Researcher: The surface this binder covers is a largely helical, hydrophobic patch edged by charged residues and loops, on a nucleotidyltransferase domain-containing protein from Actinomycetes.

The target sequence is MTALVPSLDGPVLEALARTSRPVTGREMHRLAGAGSESGVRLVLTRLVEHGLVNASQAGRATLYVANREHVAWPLVEGLVNLRREFFGRLRQLAASWPLVPVTVAVFGSAARGDGDVDSDIDVLVVRAAGDDTAWDSQLGDLRERIAAWTGNACQVYELTEDELAEHIAVREPIVDDWRRDAAVVFGQPVDRLTTKGAP

The starting binder is DKEKIVKLVEEIQENAENPQEALQLLHELHKAMKEHPEVPYDFSIKFLLVNLVIAILRGNPEAVQKIAEKLKEKIEEI

The two are predicted to dock like this:
Amino acid sequence: MTALVPSLDGPVLEALARTSRPVTGREMHRLAGAGSESGVRLVLTRLVEHGLVNASQAGRATLYVANREHVAWPLVEGLVNLRREFFGRLRQLAASWPLVPVTVAVFGSAARGDGDVDSDIDVLVVRAAGDDTAWDSQLGDLRERIAAWTGNACQVYELTEDELAEHIAVREPIVDDWRRDAAVVFGQPVDRLTTKGAP
Amino acid sequence: DKEKIVKLVEEIQENAENPQEALQLLHELHKAMKEHPEVPYDFSIKFLLVNLVIAILRGNPEAVQKIAEKLKEKIEEI
Repeated sequence: MTALVPSLDGPVLEALARTSRPVTGREMHRLAGAGSESGVRLVLTRLVEHGLVNASQAGRATLYVANREHVAWPLVEGLVNLRREFFGRLRQLAASWPLVPVTVAVFGSAARGDGDVDSDIDVLVVRAAGDDTAWDSQLGDLRERIAAWTGNACQVYELTEDELAEHIAVREPIVDDWRRDAAVVFGQPVDRLTTKGAP
Repeated sequence: DKEKIVKLVEEIQENAENPQEALQLLHELHKAMKEHPEVPYDFSIKFLLVNLVIAILRGNPEAVQKIAEKLKEKIEEI
């Protein structure tokens, strides 16, 4: 599904909001922590065209800085906090559970910022075996909370540690999505889990 | 005031091919929503407004229309 929401604009705007001095496109790419350097430069070029970013020359390098006087800037500040607020709410919810998950992560278009307004919120939950009824209750609450917060349905991919190891062993394609895109909000990093379980 | 907020969303839709005017209207919409707590300025509304900013900045009028309709639906649910 081609997203109507830009794939890289969110992370780049967040990095701009947190940076007070002019920086190169390479530095902005590093600060955004997403996409390719060329993709970040395309976003920056578009933001310059609309006046949200000022560009200047320092030798052969182009330096970029946010134009905080732009009328749209207050909304960009709101964007800076959306991912952090969402992840914070998820972290607090997971930390409140009687049964502690091994990992909770957001992945897919919501993690990348490239979904459309109808896209589901994809959440990976890795847990210990057992206590199935209590886990069903906790994950039901997770789905309800995410729907209330975002207006979007939540797709929960629930796995025990053994089921994760099996996914890795048979090279399930979704494991590559998690390695590439997952943003961990609670527990162990996904890359540690996926390397630990590989044969 | 829902009626004022919905009217501003509709004006943004009318100006979807004019980014400078659409951004000015969006600024007015943002102010109106903060001044009128009758329409909750919650996470889901903020999410749609941010995506609307991005759609305007990318020059994608079709996305502006789609996001604006979702925003009006959210406002009417309240």

How do they meet?

Modeller: All the structures and binding effects here come from prediction, not laboratory measurement. The binder's second and third helices lie against target L75, L79 and L82, while its fourth reaches the acidic loop from D116 to D118. Each variant is compared with the baseline, the best design so far.

Researcher: Binder R58, on the third helix, forms a salt bridge with target D9 but lies near the positive R46. What about R to H at position 58?

Modeller: It is predicted to be tolerated, leaving the baseline unchanged. Histidine hydrogen-bonds to both target residues and rests against R46. Easing repulsion may offset losing the salt bridge, though binder S44 and K70 also lose polar contacts.

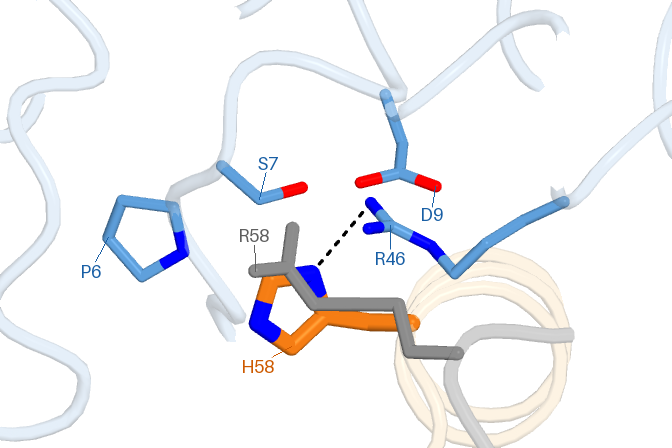
R to H at position 58 near target D9 and R46, with the old side chain gray, the new one orange and target residues blue. Throughout, dashed lines are the polar contacts of just the one model drawn; the text counts only contacts that most of the models share.

Researcher: Take L to W at position 26 with L to F at position 57. Binder L26, on the second helix, touches target L75; L57 touches H50 and L52 and makes a backbone hydrogen bond to H50.

Modeller: The pair is predicted to be damaging, with no reliable placement of the binder. Either ring might crowd its site.

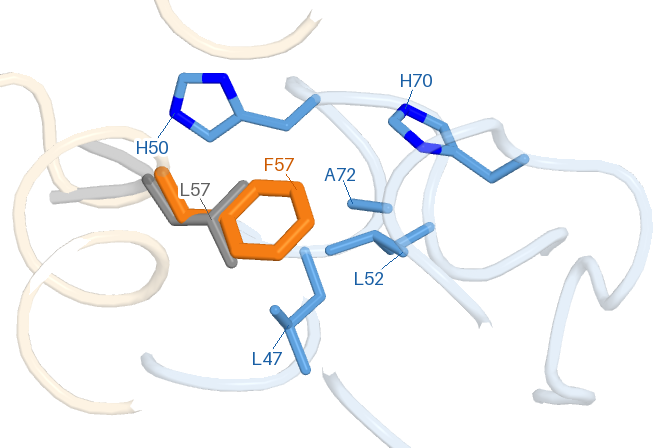
L to F at position 57, overlaid on the baseline pose near target H50 and L52.

Researcher: And L to F at position 57 with I to R at position 56, where the binder only grazes target H50?

Modeller: This too is predicted to be damaging, and the binding arrangement is uncertain. Suspicion falls on the shared phenylalanine, but it is never tried alone.

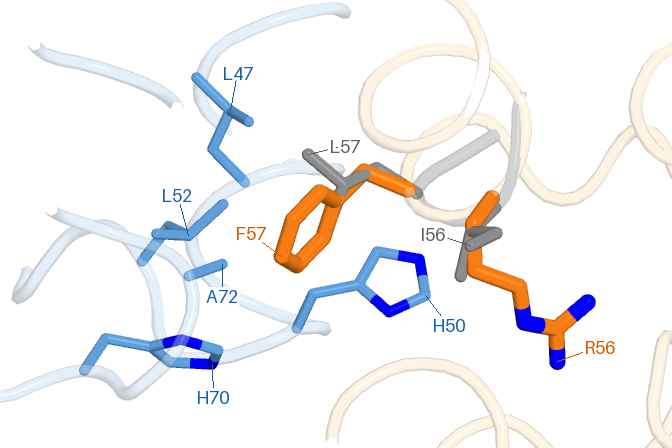
L to F at position 57 and I to R at position 56, overlaid on the baseline pose near target H50 and L52.

Researcher: Binder I54 rests on target P6. How does I to L at position 54 fare?

Modeller: The prediction is that it is tolerated, without displacing the baseline. Leucine meets target L79 instead, apparently trading one hydrophobic contact for another, and binder K46 gains a salt bridge to target E85.

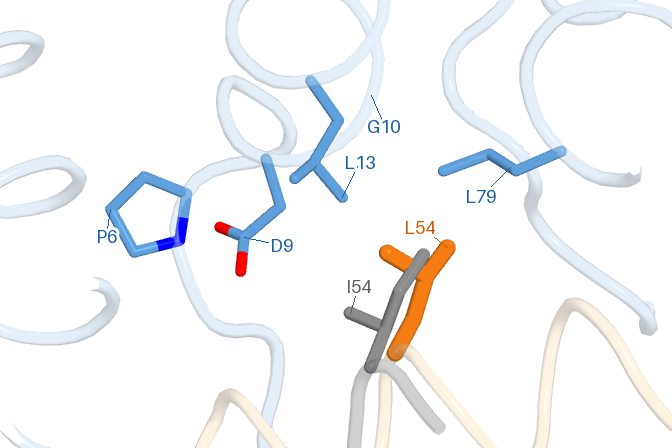
I to L at position 54, with target P6 and L79.

Researcher: Binder Q24 touches target V71, and K66 pairs with D116 and D118. What follows from Q to F at position 24 and K to H at position 66?

Modeller: Together they are predicted to be tolerated, so the baseline stays. The phenylalanine finds no lasting partner, histidine hydrogen-bonds to target D118, and binder V50 loses target L82. The original salt bridges seem dispensable in this combination.

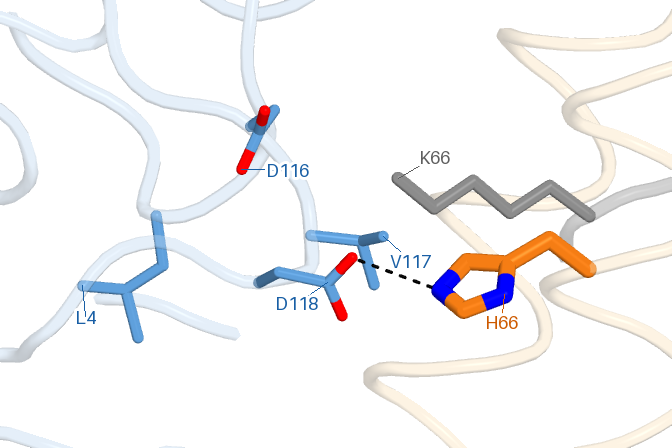
K to H at position 66 beside target D116, V117 and D118.

Researcher: Consider H to F at position 30, which touches target L75, plus R to Y at position 58, between D9 and R46.

Modeller: That variant is predicted to be damaging and has no dependable pose. Tyrosine may fit the charged site less well than histidine, or the binder may miss H30's polarity.

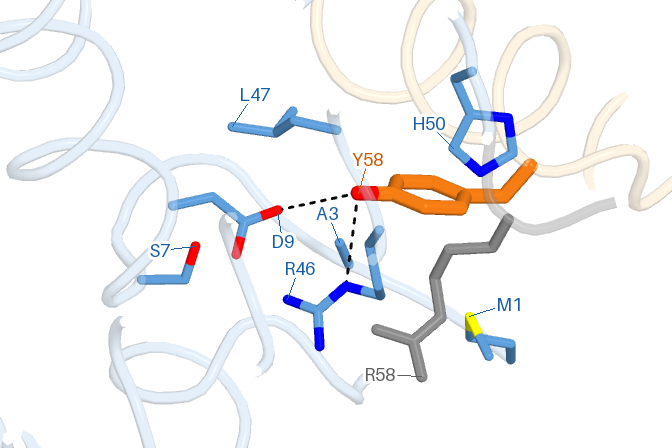
R to Y at position 58 near target D9 and R46.

Researcher: What about Q to Y at position 24 alone, next to target V71?

Modeller: It is predicted to be tolerated and is not carried forward. Tyrosine just brushes V71, and binder L57 loses its hydrogen bond to target H50. Neither aromatic tried at 24 finds much to cover.

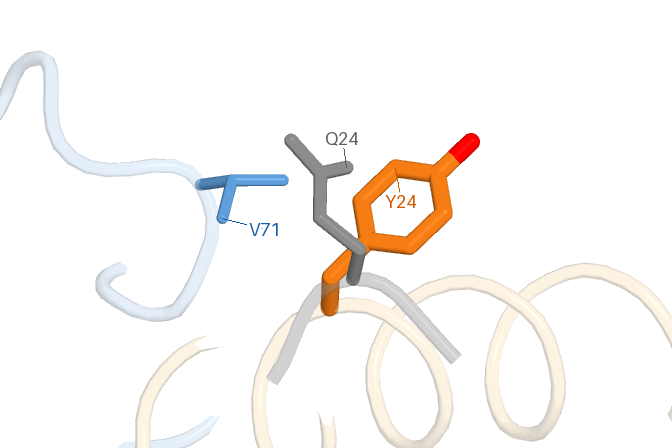
Q to Y at position 24 beside target V71.

Researcher: Suppose we combine I to E at position 54, against target P6, with L to M at position 57, against H50 and L52.

Modeller: The combination is predicted to be damaging, leaving the binder's position unresolved. Burying a carboxylate among hydrophobic residues could be costly, as could losing leucine's shape.

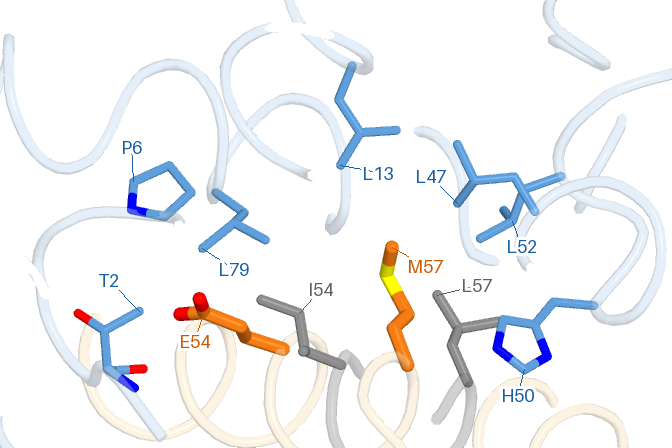
I to E at position 54 and L to M at position 57, with target P6, H50, L52 and L79.

Researcher: Binder L26 leans on target L75. What does L to T at position 26 do?

Modeller: The smaller residue is predicted to be tolerated, with the baseline retained. Threonine still reaches L75, suggesting that modest bulk suffices. Binder H27 also picks up target P74, and binder K66 picks up V117.

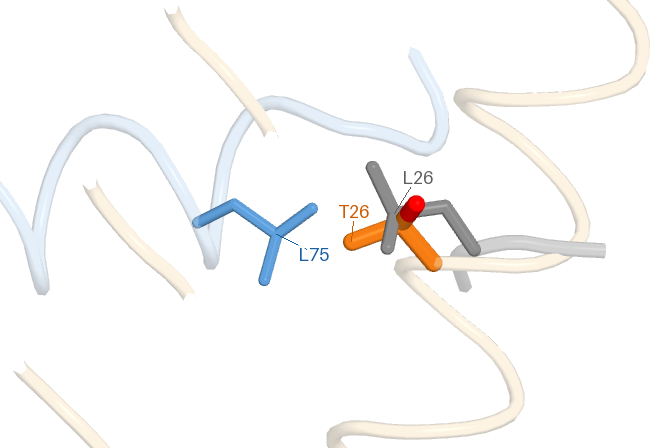
L to T at position 26 against target L75.

Researcher: On the third helix, F47 skims target L82 and N152, and V53 touches L75. How about F to W at position 47 with V to I at position 53?

Modeller: They are predicted to be tolerated, and the baseline holds. Tryptophan contacts target V5, L82, F86 and T150, while isoleucine stays on L75. Binder S44 loses its backbone hydrogen bond to target W149, perhaps cancelling the extra packing.

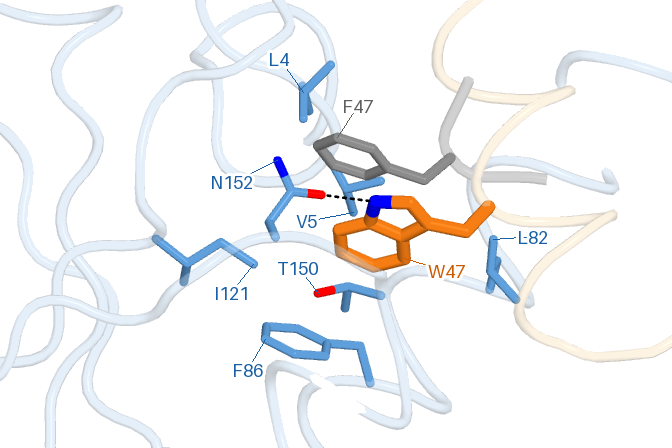
F to W at position 47 among target V5, L82, F86 and T150.

Researcher: Now S to R at position 44, whose backbone bonds to that of target W149, with F to Y at position 47, loosely beside L82 and N152?

Modeller: This variant is predicted to be advantageous and becomes the baseline. Arginine keeps the backbone bond and lies against W149. Tyrosine nestles against target L4, L82 and T150 and hydrogen-bonds to N152. Binder K46 gains a salt bridge to target E85, and binder N51 reaches V117. A ring with a polar tip plausibly suits this partly polar pocket, though the credit cannot be divided between the changes.

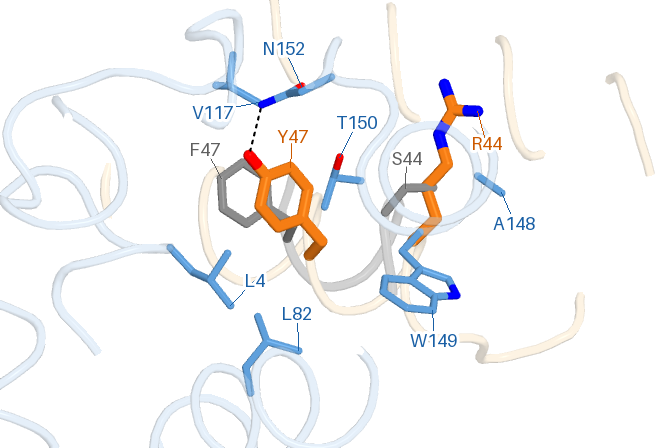
S to R at position 44 and F to Y at position 47, with target L4, L82, W149, T150 and N152.

Researcher: Binder R44 now lies on target W149, while Q65 has no consistent partner. What happens with R to E at position 44 and Q to K at position 65?

Modeller: They are predicted to be damaging, and no trustworthy complex emerges. Glutamate may sit poorly near the target's backbone carbonyls, though the lysine could contribute.

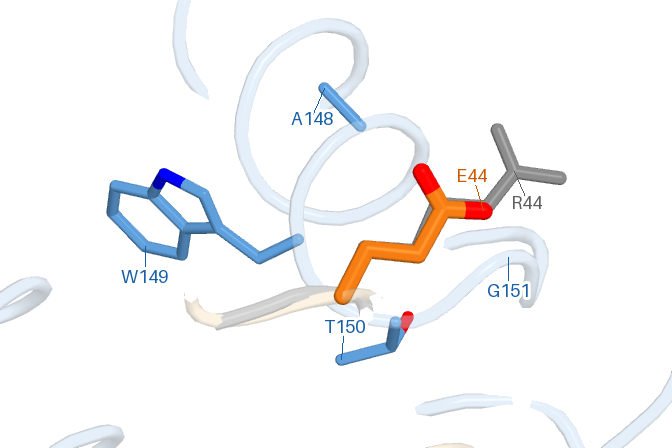
R to E at position 44 near target A148, W149 and T150.

Researcher: Binder F43 contacts target L82, E85, F86, R89 and W149, and K66 pairs with D118. Take F to R at position 43 with K to E at position 66.

Modeller: The result is predicted to be damaging, with the docking left uncertain. Both changes are plausible causes: one swaps a well-packed ring for a charge near target R89, and the other faces an acidic loop with an acid.

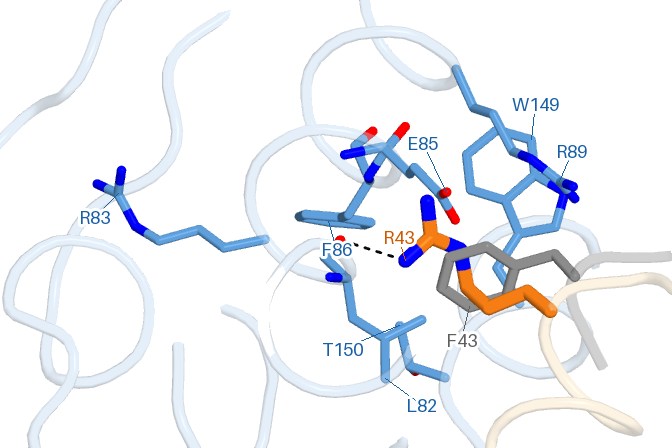
F to R at position 43 among target L82, E85, F86, R89 and W149.

Researcher: Binder V53 touches target L75. What about V to F at position 53?

Modeller: It is predicted to be strongly advantageous, giving a new baseline. The ring spans target L52, L75 and V76, probably filling hydrophobic space that valine and isoleucine leave open. Binder I54 also gains target L79, and binder R44 hydrogen-bonds to the T150 backbone.

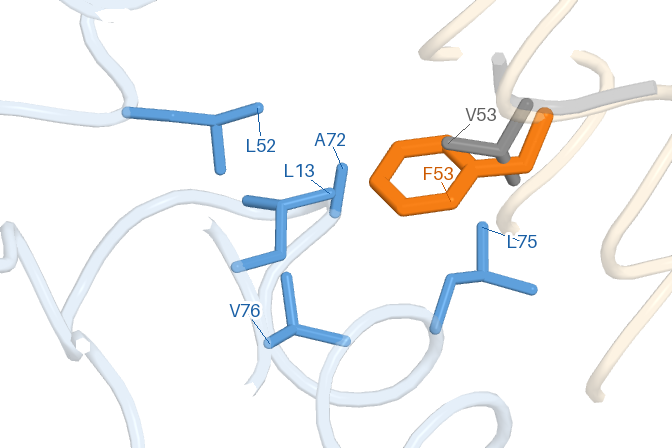
V to F at position 53, with target L52, L75 and V76.

Researcher: Binder V50 rests on target L79 and L82; R58 touches S7 and bridges to D9, near R46. How do V to A at position 50 and R to H at position 58 fare?

Modeller: The pair is predicted to be advantageous and is carried forward. Alanine only grazes target A3, L79 and L82. Histidine contacts target M1 and hydrogen-bonds to D9 and R46. Binder R44 adds a bond to the target's A148 backbone, while binder H30 loses P74. Histidine alone made no clear difference earlier, so the gain may depend on alanine letting the helix settle, or on the intervening changes.

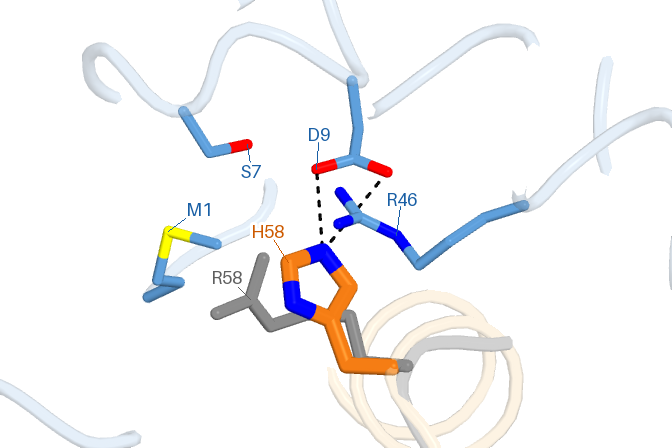
R to H at position 58, with target M1, D9 and R46.

Researcher: Which design is best overall?

Modeller: That one, with R44, Y47, A50, F53 and H58. Its modelled interface is confident, and it is predicted to bind far better than the start.

Its sequence is DKEKIVKLVEEIQENAENPQEALQLLHELHKAMKEHPEVPYDFRIKYLLANLFIAILHGNPEAVQKIAEKLKEKIEEI

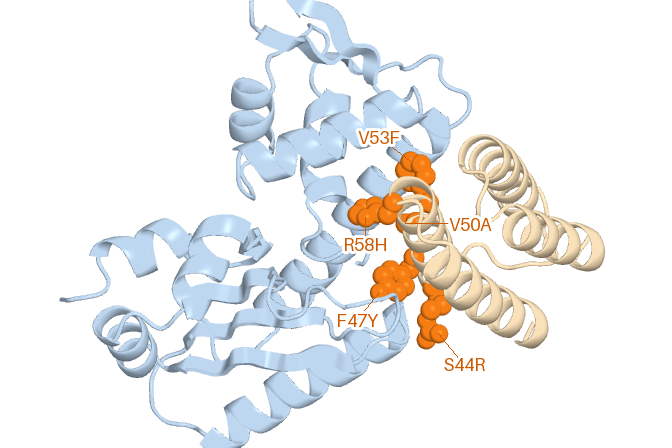
The final complex, with the target pale blue, the binder pale orange and the changed side chains as orange spheres.

Researcher: What does this target want from a binder?

Modeller: The predictions favor an interface carried by the binder's third helix. The clearest preference is phenylalanine at 53, over target L52, L75 and V76. They also favor keeping binder F43 against target F86 and W149, a hydrophobic residue at 54, and leucine at 57 beside target H50. Arginine at 44, facing the target backbone, pairs well with tyrosine at 47, reaching N152. Alanine at 50 goes well with histidine at 58, which bonds to both target D9 and R46. Binder lysines at 46, 66 and 70 complement the target's acidic edges.

The predictions argue against acids at binder positions 44, 54 and 66, arginine at 43 or 56, replacing L57, and larger aromatics at 26, 30 and 58, although each of these warnings rests on paired changes.